The starting design was an antibody Fv that sat against the helices and adjoining loops of an anti-sigma factor antagonist from Leptospira, with both chains at the interface. The structures and binding effects that follow were all computed, so they are plausible estimates rather than measurements.

Target: MNEDKIGIRSEEIGNKMIVHVQGNLDVHNTHKIEKDLLTLVSSSGKSVIFNLSEVPFISSAGLRLLVTTLRHCQEQKISIAICGLQPAVEKVFDIIGMQQLFTIYPDLDAALK

Starting design: VH: QVQLVQSGAEVKKPGASVKVSCKASGYTFTRFIINWVRQATGQGLEWMGWIYIGKGDTGYAQKFQGRVTMTRNTSISTAYMELSSLRSEDTAVYYCARPLDPLRYDALGYWGQGTTVTVSS VL: QSVLTQPPSVSAAPGQKVTISCSGSSSNIGSNEVSWYQQLPGTAPKLLIYDSNKRASGIPDRFSGSKSGTSATLGITGLQTGDEADYYCGTGDESMALANVFGGGTKLTVL

Backbone model:
């Protein structure tokens, strides 16, 4: 299924690790990537930026993965931010109050300043 | 203790409107979405839409777009659903419901007792 | 018509087990968690299962949920006459933010 194809790519830019997510953060894809995502953010030792500019949909499970990742990073004293929300996902974040939990930038350039 | 208490039964004629209220208590009203769900006699549950109490944003099921209006009054912790241009097939029990928590919007953990609306000539 | 498909009725004797199926599509069950609701005669629905397989507070462990692909199943063991009710599945949908969609319901009769 085309919805089963989720991509994660990371790169280091200065003092930050950028985690690029491509595809839906639906129930299926969040289960596929959860372990790798948590391992990736733990191993860096750097501030983490999630670039969600290529994520068109997020489910309840996807939202919970982001919160779990936040708690994990807080326990390890790793800062985490999000950038590049698409309009539909941004509306969901606004409604459920994710802005109170995460620092959110409009795009990657803003997050890197 | 979370509670949703709805207004009483209504009898309406075709072409009229009905406005059902849902008074919330036991939680921070403005942090949650309220869903409206109806059920015709002997039929299943039919989702009508949601209202986010904090900012008043709404999302309506396509079937009801143009006939339903969801509002709220935060000073009295009350949500409203108004359905216009009533027809006999709108005869149903109307429920308000709140998610289990803000992240689990797809799990309706708390329900009002229901409001019967009868549309007849 | 309901978005999710359930059998209209199931029945079994006290003490027996039943399962209730719920069939959807990639845009709803395939992408989202599934909830199950019990509706006793004359009452509002009550949440039984959330996150596809977790019991809501106060729900006995003879109720269980599972999901595979675009289908979900509610299991009830040790049937009691008090379990006689209508049962609904529900889930989200990719087509509309924060949407809920429901199955048509299954009437459980305990003989």
């Amino acid at each position: 299924m085309n919805e089963d194809k989720i991509g994660i790519r990371s790169e280091e830019i200065g003092n930050k690790m950028i985690v690029h997510v491509q595809g839906n953060l639906d129930v299926h894809n969040t289960h596929k990537i959860e372990k790798d995502l948590l391992t990736l953010v733990s191993s860096s030792g750097k501030s983490v930026i999630f670039n969600l500019s290529e994520v068109p949909f997020i489910s309840s499970a996807g939202l919970r993965l982001l919160v779990t990742t936040l708690r994990h990073c807080q326990e390890q004293k790793i800062s985490i931010a999000i950038c590049g929300l698409q309009p539909a996902v941004e509306k969901v974040f606004d409604i459920i109050g994710m802005q109170q939990l995460f620092t959110i930038y409009p795009d990657l350039d803003a997050a890197l300043k | 203790q979370v509670q949703l208490v709805q207004s009483g039964a209504e009898v309406k004629k075709p072409g009229a409107s009905v406005k059902v209220s849902c008074k919330a208590s036991g939680y921070t009203f403005t942090r949650f979405i309220i869903n409206w769900v109806r059920q015709a006699t002997g039929q299943g549950l039919e989702w009508m839409g949601w209202i986010y109490i904090g900012k008043g944003d709404t999302g309506y099921a396509q079937k009801f777009q143009g006939r339903v209006t969801m509002t709220r009054n935060t000073s009295i912790s009350t949500a409203y659903m108004e359905l216009s241009s009533l027809r006999s097939e709108d005869t149903a029990v109307y429920y308000c419901a709140r998610p289990l928590d803000p992240l689990r919007y797809d799990a309706l953990g708390y329900w009002g007792q229901g409001t019967t609306v009868t549309v007849s000539s | 018509q309901s978005v999710l498909t359930q059998p209209p009725s199931v029945s079994a004797a006290p003490g027996q087990k039943v399962t209730i199926s719920c069939s959807g599509s990639s845009s709803n069950i395939g992408s989202n968690e599934v909830s199950w609701y019990q509706q006793l005669p004359g009452t509002a629905p009550k949440l039984l299962i959330y996150d596809s397989n977790k019991r809501a507070s106060g729900i006995p462990d003879r109720f269980s949920g599972s999901k595979s692909g675009t289908s979900a199943t509610l299991g009830i063991t040790g049937l009691q006459t008090g379990d006689e009710a209508d049962y609904y599945c529900g889930t989200g949908d990719e087509s509309m933010a924060l949407a809920n969609v429901f199955g048509g319901g299954t009437k459980l009769t305990v003989l």

With each chain numbered sequentially, not by an antibody scheme, target Ile95 lay among heavy Ile33, Trp50 and Tyr52 and light Leu98, while target Asp94 paired with heavy Lys55. Target Arg64 formed salt bridges with light Glu33 and Asp51, and the light chain also reached target Val27 and Phe57. This design was the first reference, meaning the best so far, from which each mutant was made and against which it was judged.

Heavy p.Pro102Ile replaced a CDR-H3 proline that only grazed target Ile96. The swap made predicted binding no different. Isoleucine did pack against Ile96, but the added hydrophobic contact apparently counted for little.

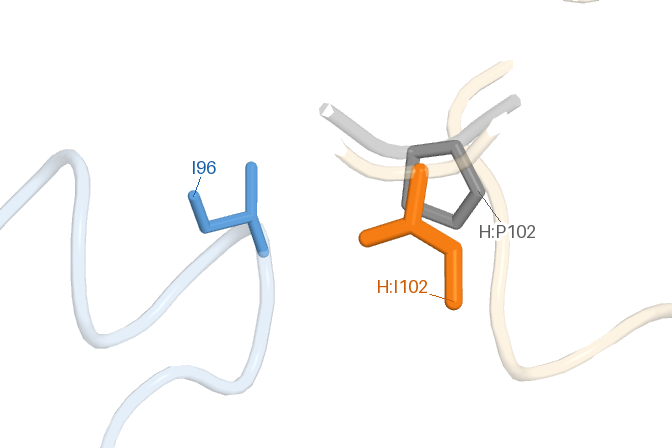
Heavy p.Pro102Ile beside target Ile96, with the old side chain gray, the new one orange and the target blue. These views use one predicted model apiece and draw its polar contacts as dashes; the description keeps to bonds found in a majority of the models.

Heavy p.Arg104His changed a CDR-H3 arginine lying near the like charge of target Arg64. The mutant was predicted to engage as tightly as the reference. Histidine packed against Arg64 and hydrogen-bonded to it, and the heavy Leu103 backbone bonded there too. These favorable-looking contacts did not explain the tie.

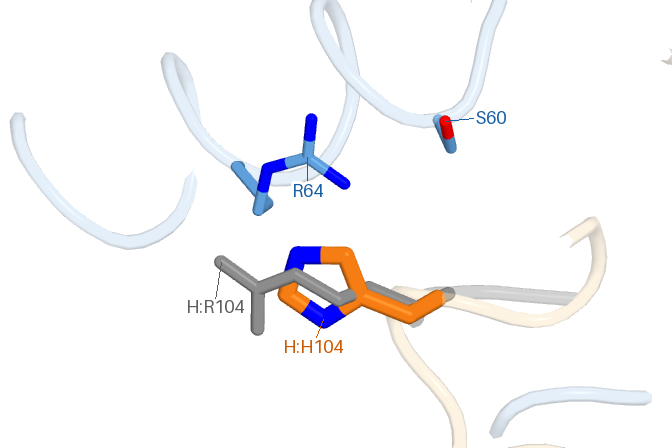
Heavy p.Arg104His with target Ser60 and Arg64.

Light p.Asn32Asp altered a CDR-L1 residue that skimmed target Val27, Phe57 and Ser59. The modelled interaction was undisturbed. Aspartate brushed the same residues and Ser60, none of which offered its charge a positive partner.

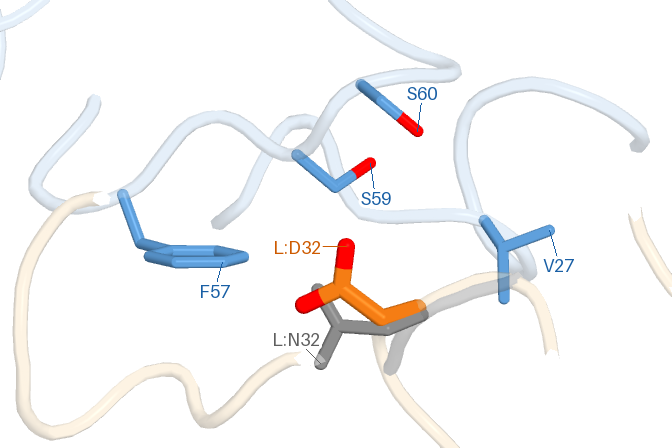
Light p.Asn32Asp with target Val27, Phe57, Ser59 and Ser60.

Light p.Leu98His exchanged the CDR-L3 leucine resting on target Ile95. Predicted affinity was compromised. Histidine found no stable contact, and the bridge from heavy Lys55 to target Asp94 disappeared, although light Glu94 also left the like charge of target Asp26. A polar ring was probably a poor partner for this hydrophobic patch.

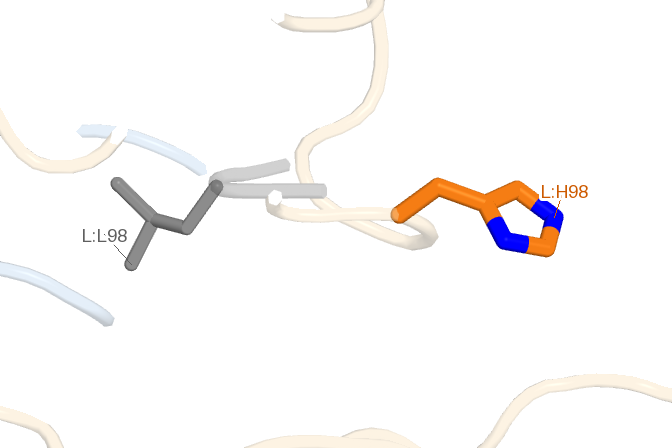
Light p.Leu98His, with the old binder superposed on the new pose and no target residue near enough to draw.

Heavy p.Pro102Leu returned to the proline at the edge of target Ile96. In predicted binding, it was probably indistinguishable from the reference. Leucine also only grazed Ile96, so neither larger aliphatic residue had paid off here.

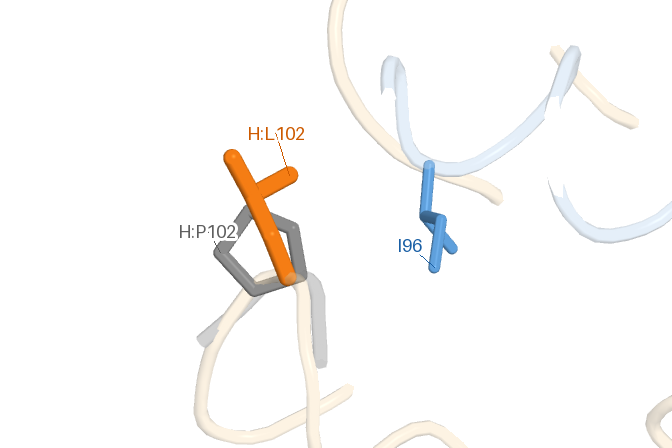
Heavy p.Pro102Leu beside target Ile96.

Heavy p.Tyr105Pro replaced a CDR-H3 tyrosine that lay against target Ser60 and hydrogen-bonded to its backbone. The prediction suggested no effect on affinity. Proline lost the bond and kept only a glancing contact, implying that the tyrosine was dispensable in this setting.

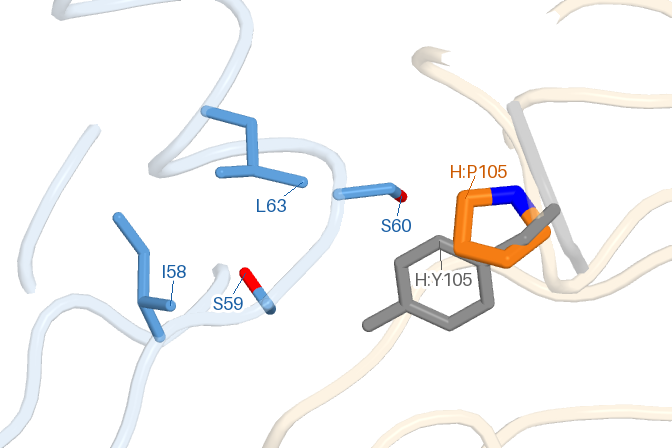
Heavy p.Tyr105Pro with target Ile58, Ser59, Ser60 and Leu63.

Heavy p.Leu103Ser changed the CDR-H3 leucine packed against target Arg64 and Val67. The swap made predicted binding weaker. Serine merely brushed target Ser60, Leu63 and Ile96, and was presumably too small and polar to cover that helical surface.

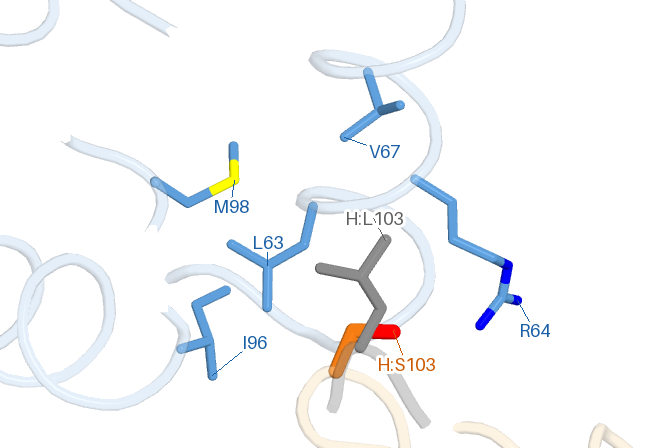
Heavy p.Leu103Ser with target Leu63, Arg64, Val67, Ile96 and Met98.

Heavy p.Arg104Tyr revisited the arginine beside target Arg64. This mutant was expected to hold the target as tightly as the reference did. Tyrosine packed against Arg64 and the heavy Leu103 backbone gained a hydrogen bond to it, but light Glu33 lost its salt bridge. Since histidine had also tied, the repulsion between the arginines was perhaps never very costly.

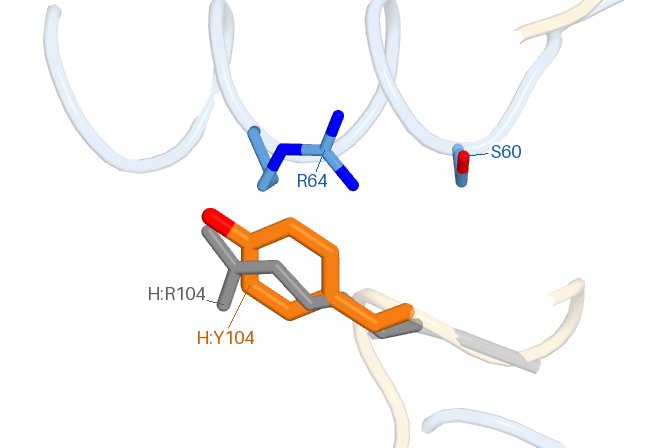
Heavy p.Arg104Tyr with target Ser60 and Arg64.

Light p.Leu98Phe put an aromatic ring in place of the leucine on target Ile95. The computed interaction held steady. Phenylalanine spread across target Val92, Ile95 and Ile96, and heavy Tyr52 gained a hydrogen bond to the Ile95 backbone. Set beside the histidine result, this suggested that the position needed hydrophobicity but did not reward extra bulk.

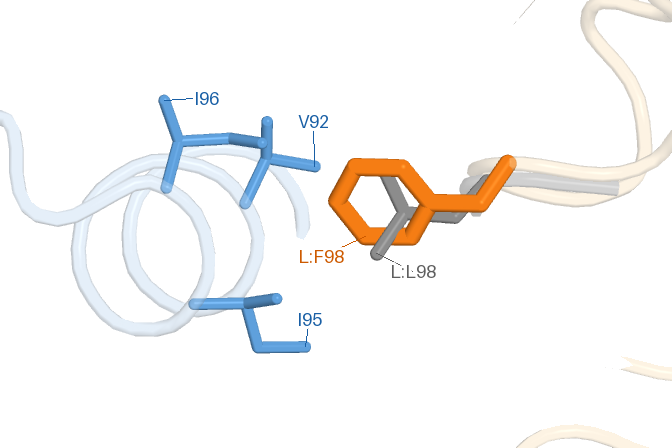
Light p.Leu98Phe with target Val92, Ile95 and Ile96.

Heavy p.Leu103His/light p.Asp93Leu changed both the leucine on target Arg64 and Val67 and a CDR-L3 aspartate just reaching target Phe57. Predicted affinity was unaltered. Histidine packed against target Leu63 and Arg64, while the new leucine stayed at the fringe of Phe57. Histidine may have preserved packing that serine could not, though neither swap was tested alone.

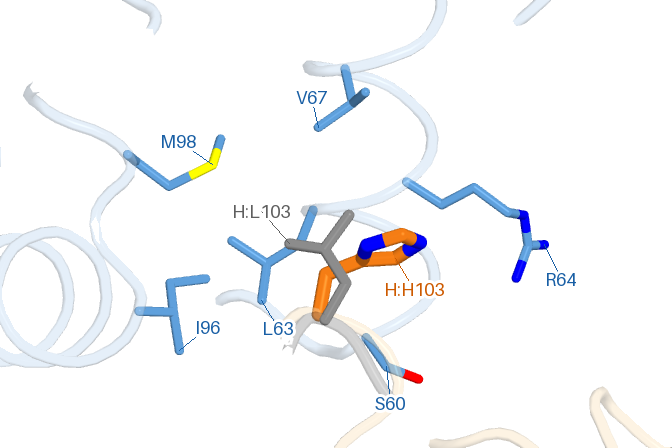
Heavy p.Leu103His with target Ser60, Leu63, Arg64, Val67, Ile96 and Met98.

Heavy p.Tyr52Arg replaced the CDR-H2 tyrosine lying on target Ile95. The prediction marked it as probably tighter, and it became the reference. Arginine kept the Ile95 contact while packing against target Asp94, forming a salt bridge with it and hydrogen-bonding to its backbone. Heavy Asp57 no longer sat close to Asp94, although light Glu94 lost its hydrogen bond to target Asn24. Arginine likely suited the spot because its aliphatic stem could cover the isoleucine while its charged tip met the acid.

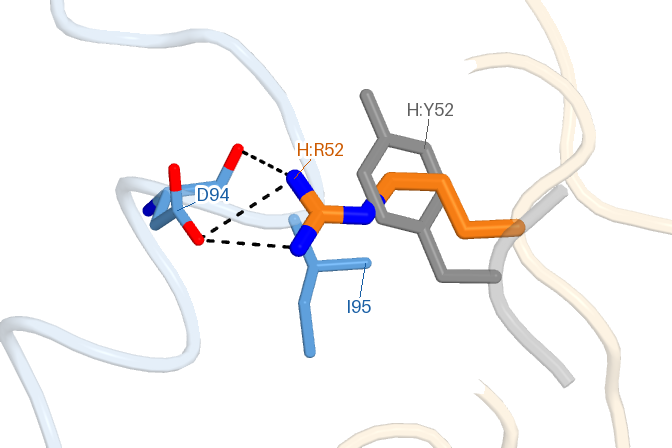
Heavy p.Tyr52Arg with target Asp94 and Ile95.

On that background, light p.Ile29Trp enlarged a CDR-L1 residue in marginal contact with target Val27. Modelled affinity appeared unaffected. Tryptophan made no lasting contact, probably being poorly placed to reach the target. Elsewhere, light Ser31 settled against target Phe57, and heavy Tyr105 lost its bond to the target Ser60 backbone.

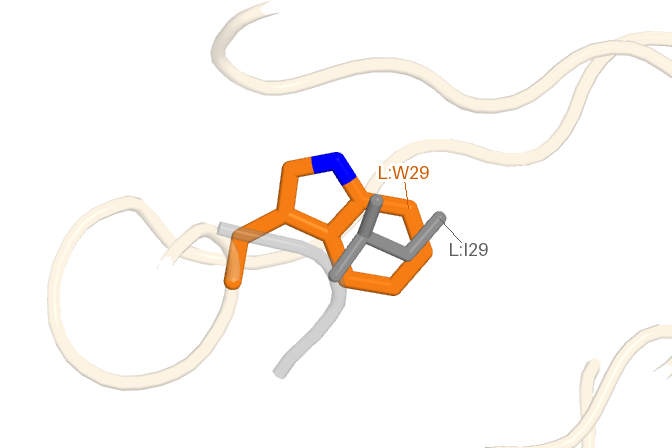
Light p.Ile29Trp, with no target residue near enough to draw.

Light p.Glu33Asp shortened the CDR-L1 acid that bridged to target Arg64 and, in this reference, lay against target Val27 and Ala61. The swap made predicted binding stronger and was carried forward. Aspartate kept the bridge but gave up the packing, while target Ser60 traded a hydrogen bond with heavy Asp106 for one with the heavy Leu103 backbone. The shorter acid may have fitted more comfortably beside Arg64, but the contacts alone did not account for the gain.

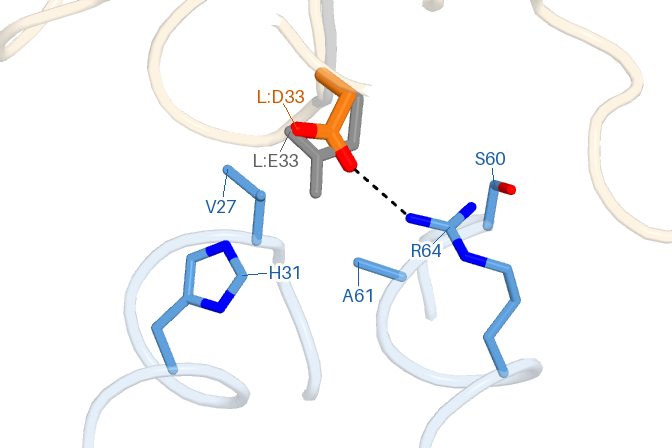
Light p.Glu33Asp with target Val27, His31, Ser60, Ala61 and Arg64.

Light p.Asn32Met/p.Asp51Glu altered the asparagine skimming target Val27, Phe57 and Ser59, along with the CDR-L2 aspartate bridged to target Arg64. The mutant was predicted to engage more tightly than the reference and took its place. Methionine packed against Phe57, and glutamate added packing against Arg64 while retaining the bridge. The heavy Leu103 backbone bond moved from target Ser60 to Arg64, heavy Asp106 regained Ser60, and light Ser31 met target Asp26. Both a nonpolar partner for the aromatic ring and a longer acid were plausible contributors, but their shares could not be separated.

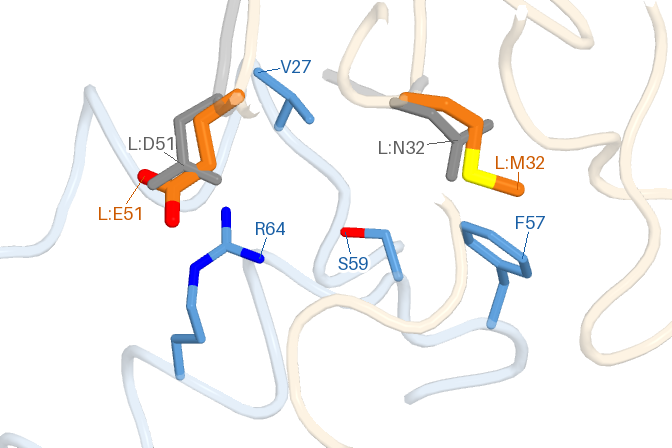
Light p.Asn32Met/p.Asp51Glu with target Val27, Phe57, Ser59 and Arg64.

Light p.Ser31Pro replaced a CDR-L1 serine that rested on target Asp26 and shared a main-chain hydrogen bond with target Val27. The modelled interaction was undisturbed, and the swap was not kept. Proline preserved both contacts, which suggested that neither depended on the serine hydroxyl.

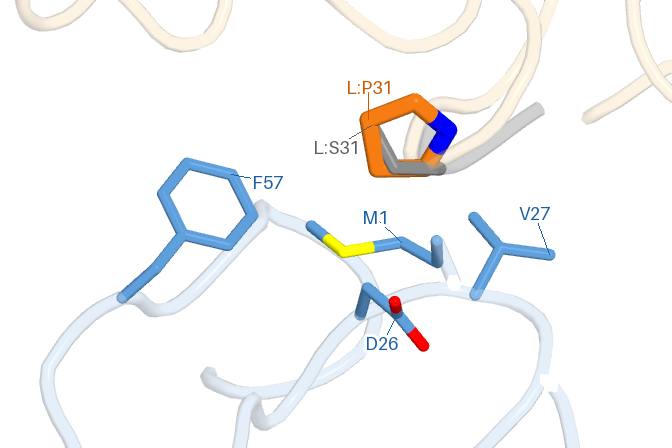
Light p.Ser31Pro with target Met1, Asp26, Val27 and Phe57.

The best design overall carried heavy p.Tyr52Arg and light p.Asn32Met/p.Glu33Asp/p.Asp51Glu. It was predicted to bind far better than the start, and its interface was modelled with confidence.

Final design: VH: QVQLVQSGAEVKKPGASVKVSCKASGYTFTRFIINWVRQATGQGLEWMGWIRIGKGDTGYAQKFQGRVTMTRNTSISTAYMELSSLRSEDTAVYYCARPLDPLRYDALGYWGQGTTVTVSS VL: QSVLTQPPSVSAAPGQKVTISCSGSSSNIGSMDVSWYQQLPGTAPKLLIYESNKRASGIPDRFSGSKSGTSATLGITGLQTGDEADYYCGTGDESMALANVFGGGTKLTVL

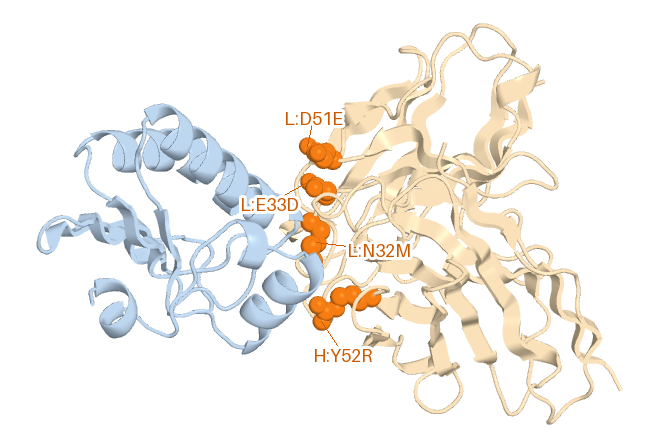
The whole final complex, with the target pale blue, the binder pale orange and side chains that differ from the start as orange spheres.

Taken together, the predictions favored a binder that paired charges with target Asp94 and Arg64 while covering the hydrophobic surface beside each. Around target Asp94 and Ile95, that meant arginine at heavy 52, accompanied by heavy Lys55 and Trp50, and a hydrophobic residue such as leucine or phenylalanine at light 98. Around target Arg64 and Val67, it meant a short acid at light 33 and a side chain large enough to pack at heavy 103. Glutamate at light 51, facing Arg64, and methionine at light 32, facing target Phe57, were favored as a pair.

The swaps the predictions argued against were those that gave up packing: polar histidine at light 98 and small serine at heavy 103. Extra bulk at heavy 102 or light 29 brought no predicted benefit, nor did removing the charge at heavy 104.